# Minibinder variants against a YtzH-like protein

The target was a YtzH-like protein from Bacillaceae. Its binding site was a largely helical surface, with leucines, valines, isoleucines and alanines bordered by charged and polar residues.

Target sequence: MKELLEHVKEVLEQSLNHPDGHKLDHCIQELEEAKARAGEDQEQMFNDLLRAVTQARNAQIQLENARDNSATNAFTEAHRAIEQAIEAYTDPDNDPV

Starting binder sequence: SSYEELREIINMALIYLIAAIEVILMLSDGERSRKKLVKAALEIIDKKSKRYGVSEAGKRIAETSAISFVDRQLKNLQ

The two are predicted to dock like this:
């Protein structure tokens, strides 16, 4: 688990340097595999992390599409996805919008 | 400019996730001090916000989110 989480941190930092939403797909798969091996006391932690990483990935893909298509609507959708990721991680009782 | 604003918001989310993972790693090593967990998370957010360009408002959101994350994890472990 420790090595996996260190790797995920590295990929997230690489995403800060070079946006590539598809790189996060591999991290999400690895996190899901780790969740399947985790005990019940860690399951909520993995669920929160998976939700946030998935929303970050969706936002990066939408941002890349906005750059390619020059569309204000794609910018709006990416902004909304990021806000949902932050809200889901800080308050799991909130309904996503 | 709209693209750059969105990029800064995405950077905020990524920086928050990095800080959250560091907290998870510290918990895995047996750390249980709220003060130490929060300090480590806030140090990461401060350092990377300066490096990658996150607004002051975005930094504050990431900090609030990290503190909530620490409190939730400690509650779930106790």

The 78-residue minibinder laid its first helix along this site, supported by helices 2 and 3. All structures and effects on binding described here came from computational prediction, not from experiments. Each mutant was compared with the working design, the best one up to that point.

## Tyr3Val

Modeling suggested that, with Tyr3Val, the binder retained its affinity. Near the start of helix 1, tyrosine had touched target Leu63 and hydrogen-bonded to target Arg67. Valine kept only the Leu63 contact, so that bond appeared dispensable. The starting sequence remained the working design.

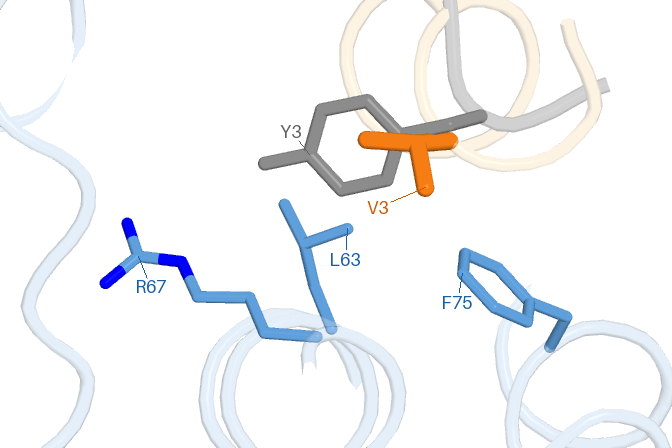
Tyr3Val, with the old side chain gray, the new one orange, and target Leu63, Arg67 and Phe75 blue. Only one of the repeated predictions is pictured each time, with dashes for its possible hydrogen bonds; the description keeps to bonds found in a majority of the models.

## Tyr52Glu

With Tyr52Glu, the binder was expected to hold the target much as before. The helix 2 tyrosine had hydrogen-bonded to target Glu13 and rested against Leu16 and Asn17. Glutamate reached only Leu16, suggesting that the ring and its bond added little. The change was not kept.

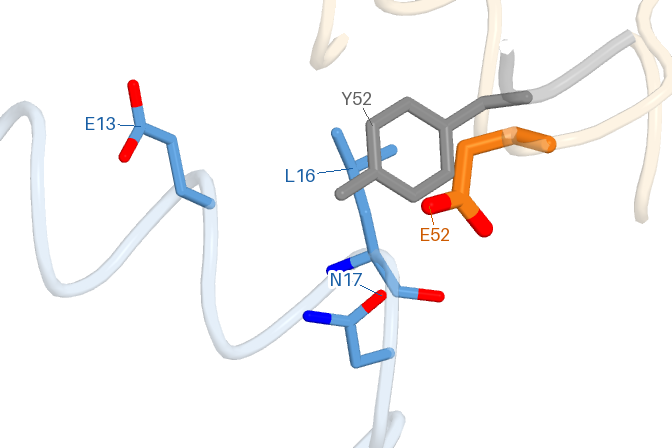
Tyr52Glu beside target Glu13, Leu16 and Asn17.

## Ile21Leu

The change Ile21Leu left predicted binding about the same. In helix 1, isoleucine had nestled among target Leu5, Val8, Lys9 and Leu49. Leucine, equally hydrophobic but differently branched, met only Val8 and Lys9, which apparently sufficed. The working design kept Ile21.

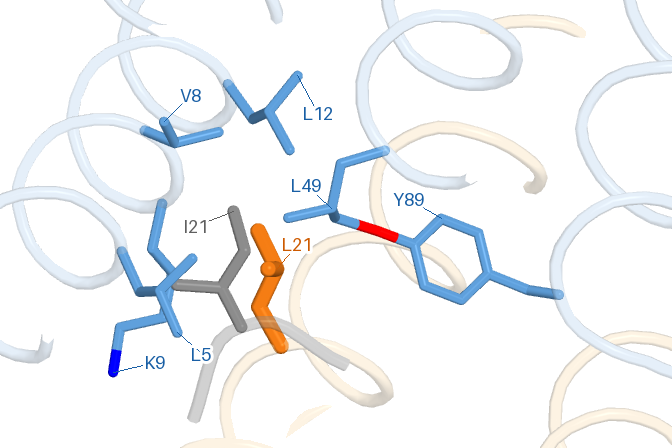
Ile21Leu among target Leu5, Val8, Lys9 and Leu49.

## Ile21Val

Ile21Val made for an essentially unchanged binder in the predictions. The shorter valine lost target Val8 but still reached Leu5, Lys9 and Leu49. This patch seemed to accept several aliphatic shapes, and isoleucine again stayed.

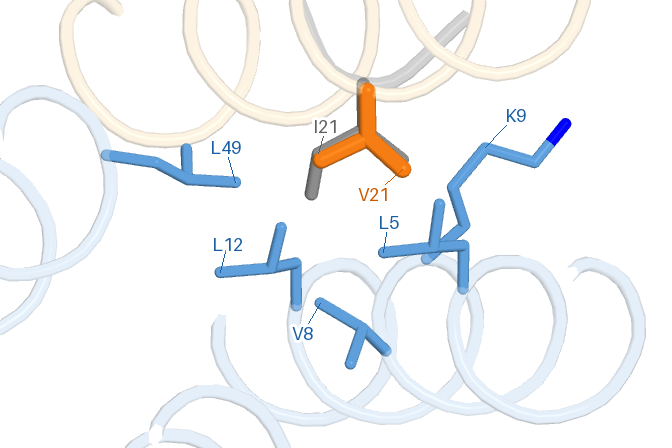
Ile21Val with target Leu5, Val8, Lys9 and Leu49.

## Ile18Met

Upon Ile18Met, the binder's modeled affinity held steady. Both side chains lay against target Leu12 and Glu13 from the middle of helix 1, so flexible methionine probably supplied an equivalent nonpolar surface. It was not adopted.

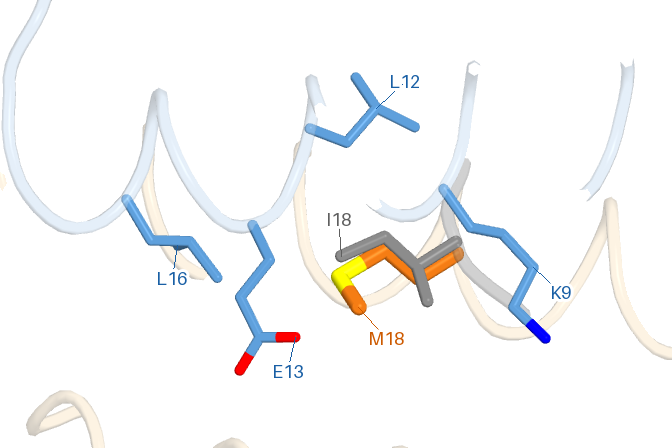
Ile18Met near target Lys9, Leu12, Glu13 and Leu16.

## Glu5Met, Ile18Val, Glu22Tyr and Lys48Tyr

With Glu5Met, Ile18Val, Glu22Tyr and Lys48Tyr, the binder was predicted to bind far less avidly. Binder position 5 made no lasting contact in either form, and Val18 kept target Leu12 and Glu13 while adding Lys9.

Two salt bridges disappeared. Binder Tyr22 only grazed target Lys9, and Tyr48, on helix 2, replaced the charge pairing to target Glu13 with a hydrogen bond and also leaned on Leu16. Losing both bridges may have caused the decline, although no single change could be blamed. The mutant was dropped.

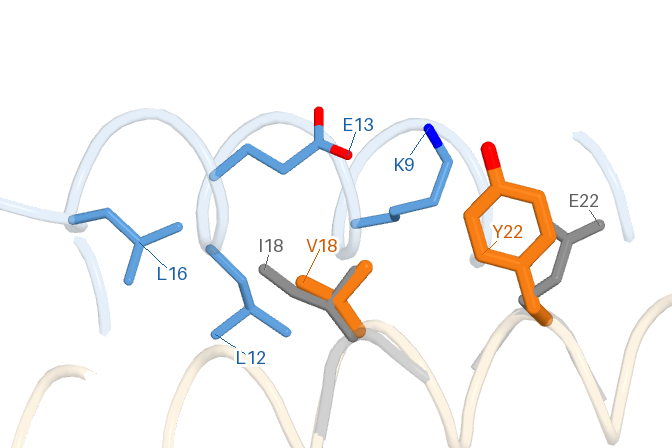
Ile18Val and Glu22Tyr with target Lys9, Leu12, Glu13 and Leu16.

## Arg7Ile, Asn11Trp, Lys48Ser and Tyr52His

The binder received Arg7Ile, Asn11Trp, Lys48Ser and Tyr52His, and the outcome was a steep decline in predicted binding. The original residues had gathered around target Glu13, Leu16, Asn17 and Pro19, with binder Arg7 bonding to the Leu16 backbone and binder Lys48 pairing with Glu13.

The mutant could not be placed reliably on the target, so its contacts were unknown. Removal of that polar network was one plausible cause. None of the changes was kept.

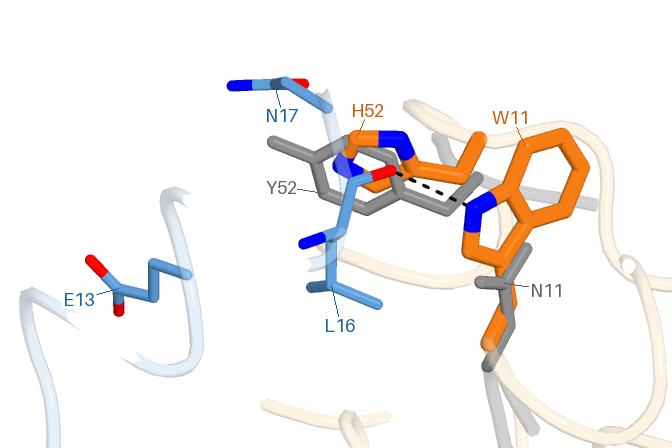
Tyr52His and Asn11Trp with target Glu13, Leu16 and Asn17.

## Ile18Trp

Ile18Trp gave a binder of about the same computed strength. Tryptophan kept target Glu13 and exchanged Leu12 for Lys9. The position seemed to have room for a large ring without profiting from it, and the binder retained Ile18.

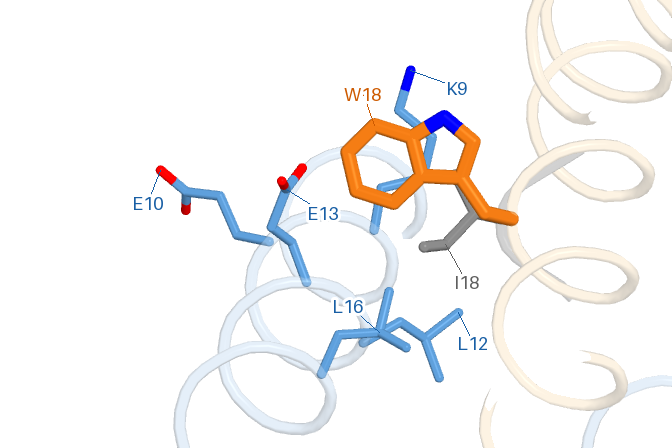
Ile18Trp beside target Lys9, Leu12 and Glu13.

## Ile9Val

Modeling indicated that Ile9Val preserved affinity. This helix 1 isoleucine had rested on target His79 and Ile82, whereas valine, one carbon smaller, merely brushed Ile82. That packing seemed to contribute little, and the change was set aside.

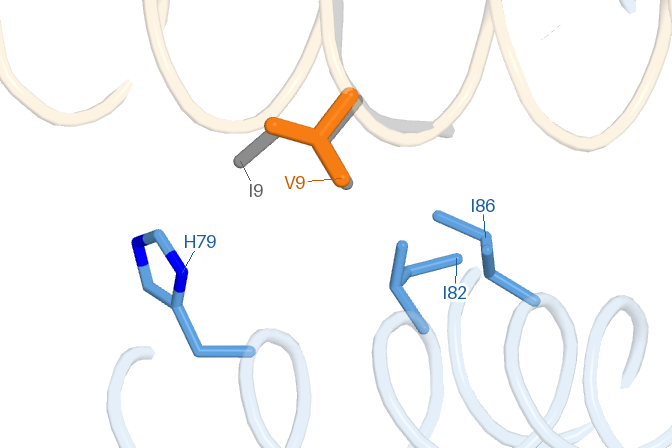
Ile9Val near target His79, Ile82 and Ile86.

## Ile24Lys

With Ile24Lys, the binder was expected to bind about as avidly as before. Late in helix 1, lysine touched target Met45 just as isoleucine had, perhaps because its hydrocarbon stem could stand in for a nonpolar residue. The working design stayed as it was.

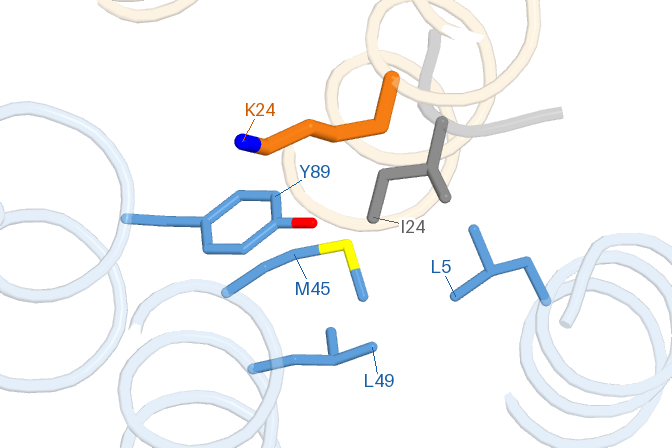
Ile24Lys with target Leu5, Met45, Leu49 and Tyr89.

## Glu22Trp

Glu22Trp was introduced, with no clear effect on predicted binding. The salt bridge from helix 1 to target Lys9 gave way to tryptophan lying against that lysine. Either the packing compensated or this bridge mattered little by itself. The binder kept Glu22.

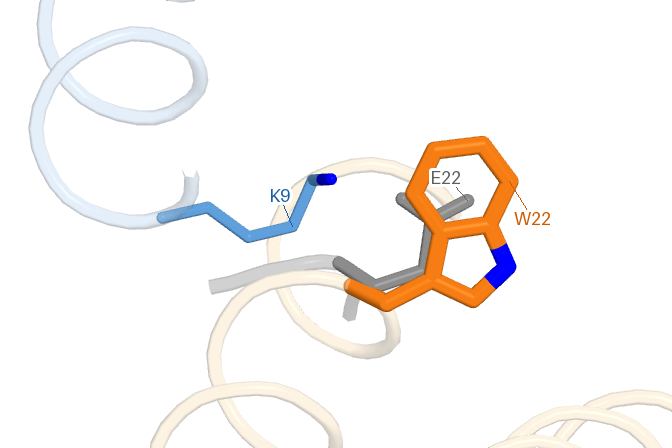
Glu22Trp beside target Lys9.

## Leu17Ala

Against this target, Leu17Ala made for a far better binder in the predictions. Midway along helix 1, leucine had pressed on target Ala52, while alanine sat lightly near target Leu12, Leu49 and Val53. Its neighbors adjusted: binder Leu14 gained target Leu24 and Ala56, and binder Tyr16 moved from target Tyr89 to Ala52.

Leucine had probably been too bulky here. Where helices meet closely, a small side chain can let the surrounding residues settle against their partners. This mutant became the working design.

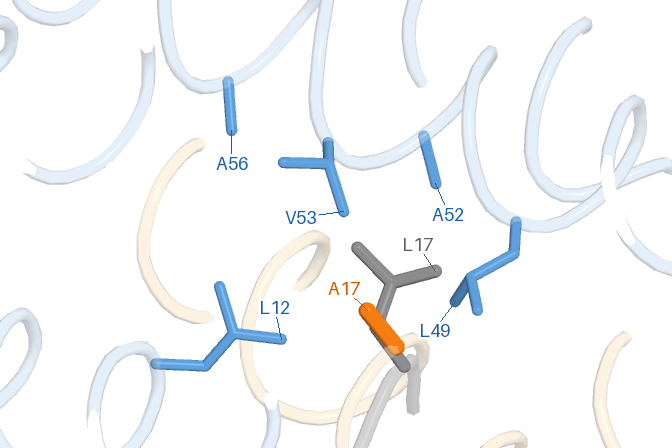
Leu17Ala among target Leu12, Leu49, Ala52, Val53 and Ala56.

## Ile9Val, Ile10Val, Ala17Gly and Leu25Ala

Modeling suggested that, upon Ile9Val, Ile10Val, Ala17Gly and Leu25Ala, the binder roughly matched the new working design in affinity. All four shortened helix 1 side chains. Binder Val9 lost target His79, Val10 lost target Gln60, and Gly17 only skimmed target Leu12. Binder Leu25 had covered target Lys2, Leu5 and Glu6, but alanine scarcely reached Leu5.

The tolerance of glycine fitted a preference for small residues at binder position 17, though opposing effects could have canceled out. The changes were not carried forward.

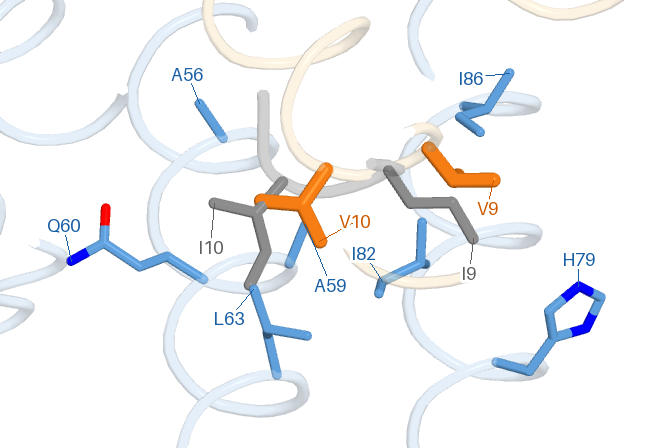
Ile10Val and Ile9Val with target Ala59, Gln60, Leu63, His79 and Ile82.

## Asp29Gln

With Asp29Gln, the binder was predicted to hold the target less tightly. At the far end of helix 1, aspartate had formed a salt bridge with target Lys2, which neutral glutamine hardly touched. Binder Ser65 also lost its contacts with target Ile86.

The missing charge may have mattered, but the preceding mutant had lost the same bridge without a net penalty, so the contacts explained this only partly. Asp29 stayed in the binder.

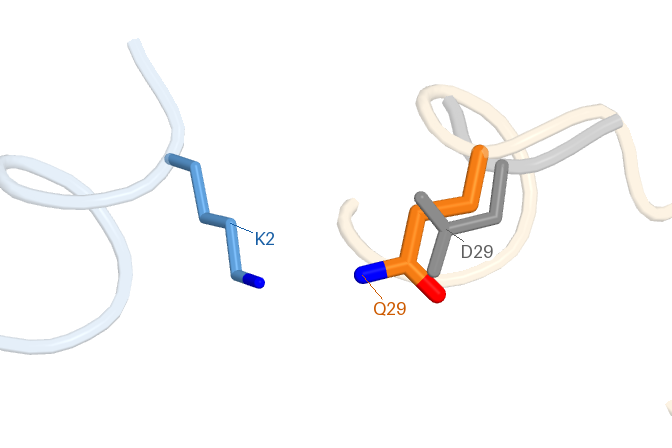
Asp29Gln beside target Lys2.

## Leu14Tyr

The change Leu14Tyr brought no appreciable shift in computed binding. On helix 1, tyrosine kept leucine's contacts with target Ser15, Leu16, Leu24 and Ala56 and added Leu12 and Gln60, while binder Ser65 let go of target Ile86. A broader footprint evidently did not guarantee a gain, and leucine was retained.

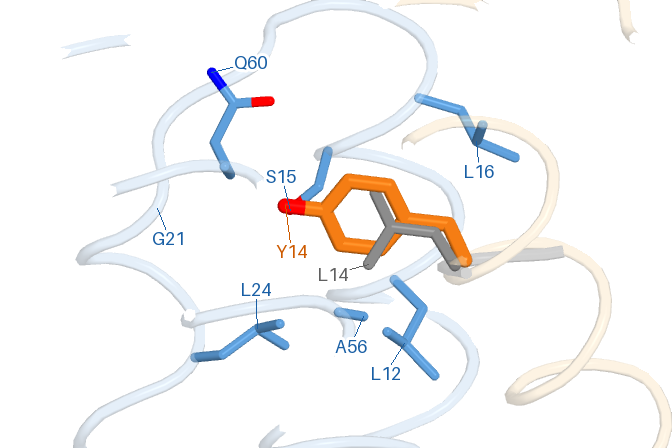
Leu14Tyr among target Leu12, Ser15, Leu16, Leu24, Ala56 and Gln60.

## Asn11Met

Asn11Met made for a better binder by prediction. Both residues lay against target Leu16 from helix 1, and nonpolar methionine may have suited that leucine better than an amide did. Nearby packing also shifted, with binder Ala13 gaining target Ala56 and binder Leu14 trading target Leu24 for Leu12. Met11 joined Ala17 in the working design.

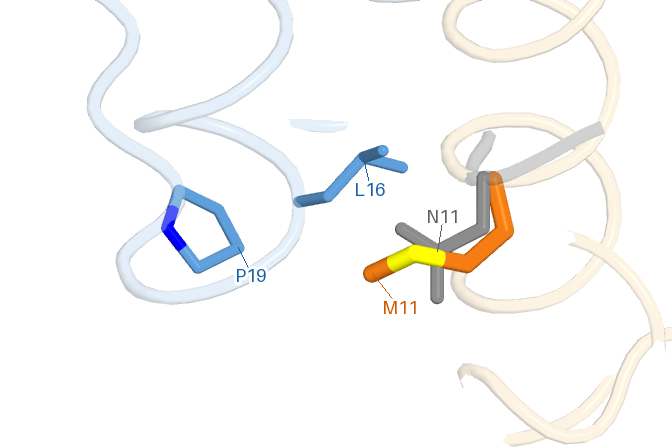
Asn11Met near target Leu16 and Pro19.

## Ile10Ala, Met11Asn, Ser28Leu and Asn76Ala

Modeling suggested that, upon Ile10Ala, Met11Asn, Ser28Leu and Asn76Ala, the binder gained affinity. Binder Ala10 kept target Ala59 but lost Gln60, and the restored Asn11 still met target Leu16. Binder Leu28 reached target Met1, where serine had lacked a stable partner. On helix 3, Ala76 gave up a hydrogen bond to target Gln44.

Binder Arg7 also regained its hold on target Pro19 and the Leu16 backbone. The added hydrophobic contact or a closer fit around binder Ala10 may have outweighed the loss of methionine, but the contributions could not be separated. All four changes were kept.

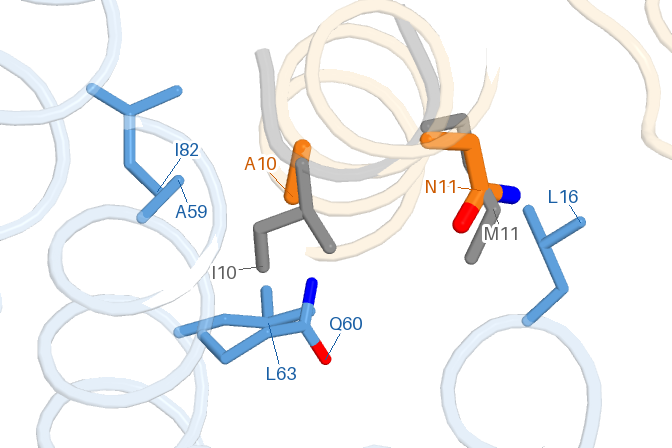
Ile10Ala and Met11Asn, with the old binder overlaid on the new pose, near target Leu16, Ala59, Gln60 and Leu63.

## The resulting design

This last mutant was the best overall and was predicted to bind far better than the start, with a confidently modeled interface. Its net changes were Ile10Ala, Leu17Ala, Ser28Leu and Asn76Ala.

Final binder sequence: SSYEELREIANMALIYAIAAIEVILMLLDGERSRKKLVKAALEIIDKKSKRYGVSEAGKRIAETSAISFVDRQLKALQ

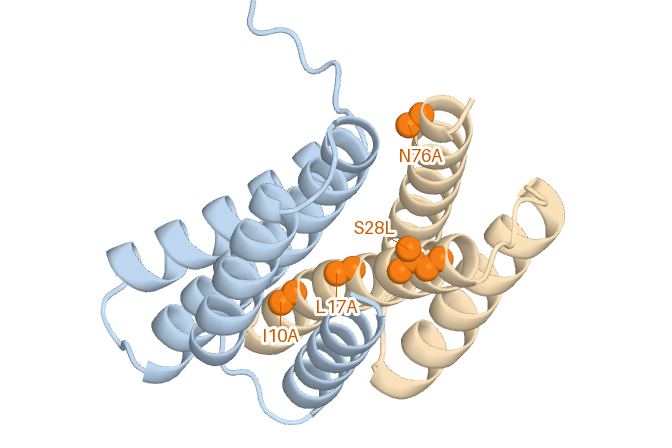
The final complex, with the target pale blue, the binder pale orange and side chains that differ from the start as orange spheres.

## What the target wanted from a binder

The predictions favored a long, mostly hydrophobic face on helix 1 with a small residue at position 17, opposite target Leu12 and Ala52. Around it, binder Leu6, Leu14, Ile18, Ile21 and Leu25 carried much of the packing. Positions 14, 18 and 21 accepted other aliphatic or, at 14 and 18, aromatic residues without benefit. Methionine at binder position 11 was favored as a single change, whereas Ala10, Leu28 and Ala76 were supported only as part of a group.

At the edges, the predictions favored keeping binder Asp29 near target Lys2, along with the polar contacts of binder Arg7, Glu22 and Lys48. The things to avoid were leucine-like bulk at position 17, glutamine at 29, and removing several polar contacts at once. Both large predicted losses involved replacing Lys48, although it was never changed alone.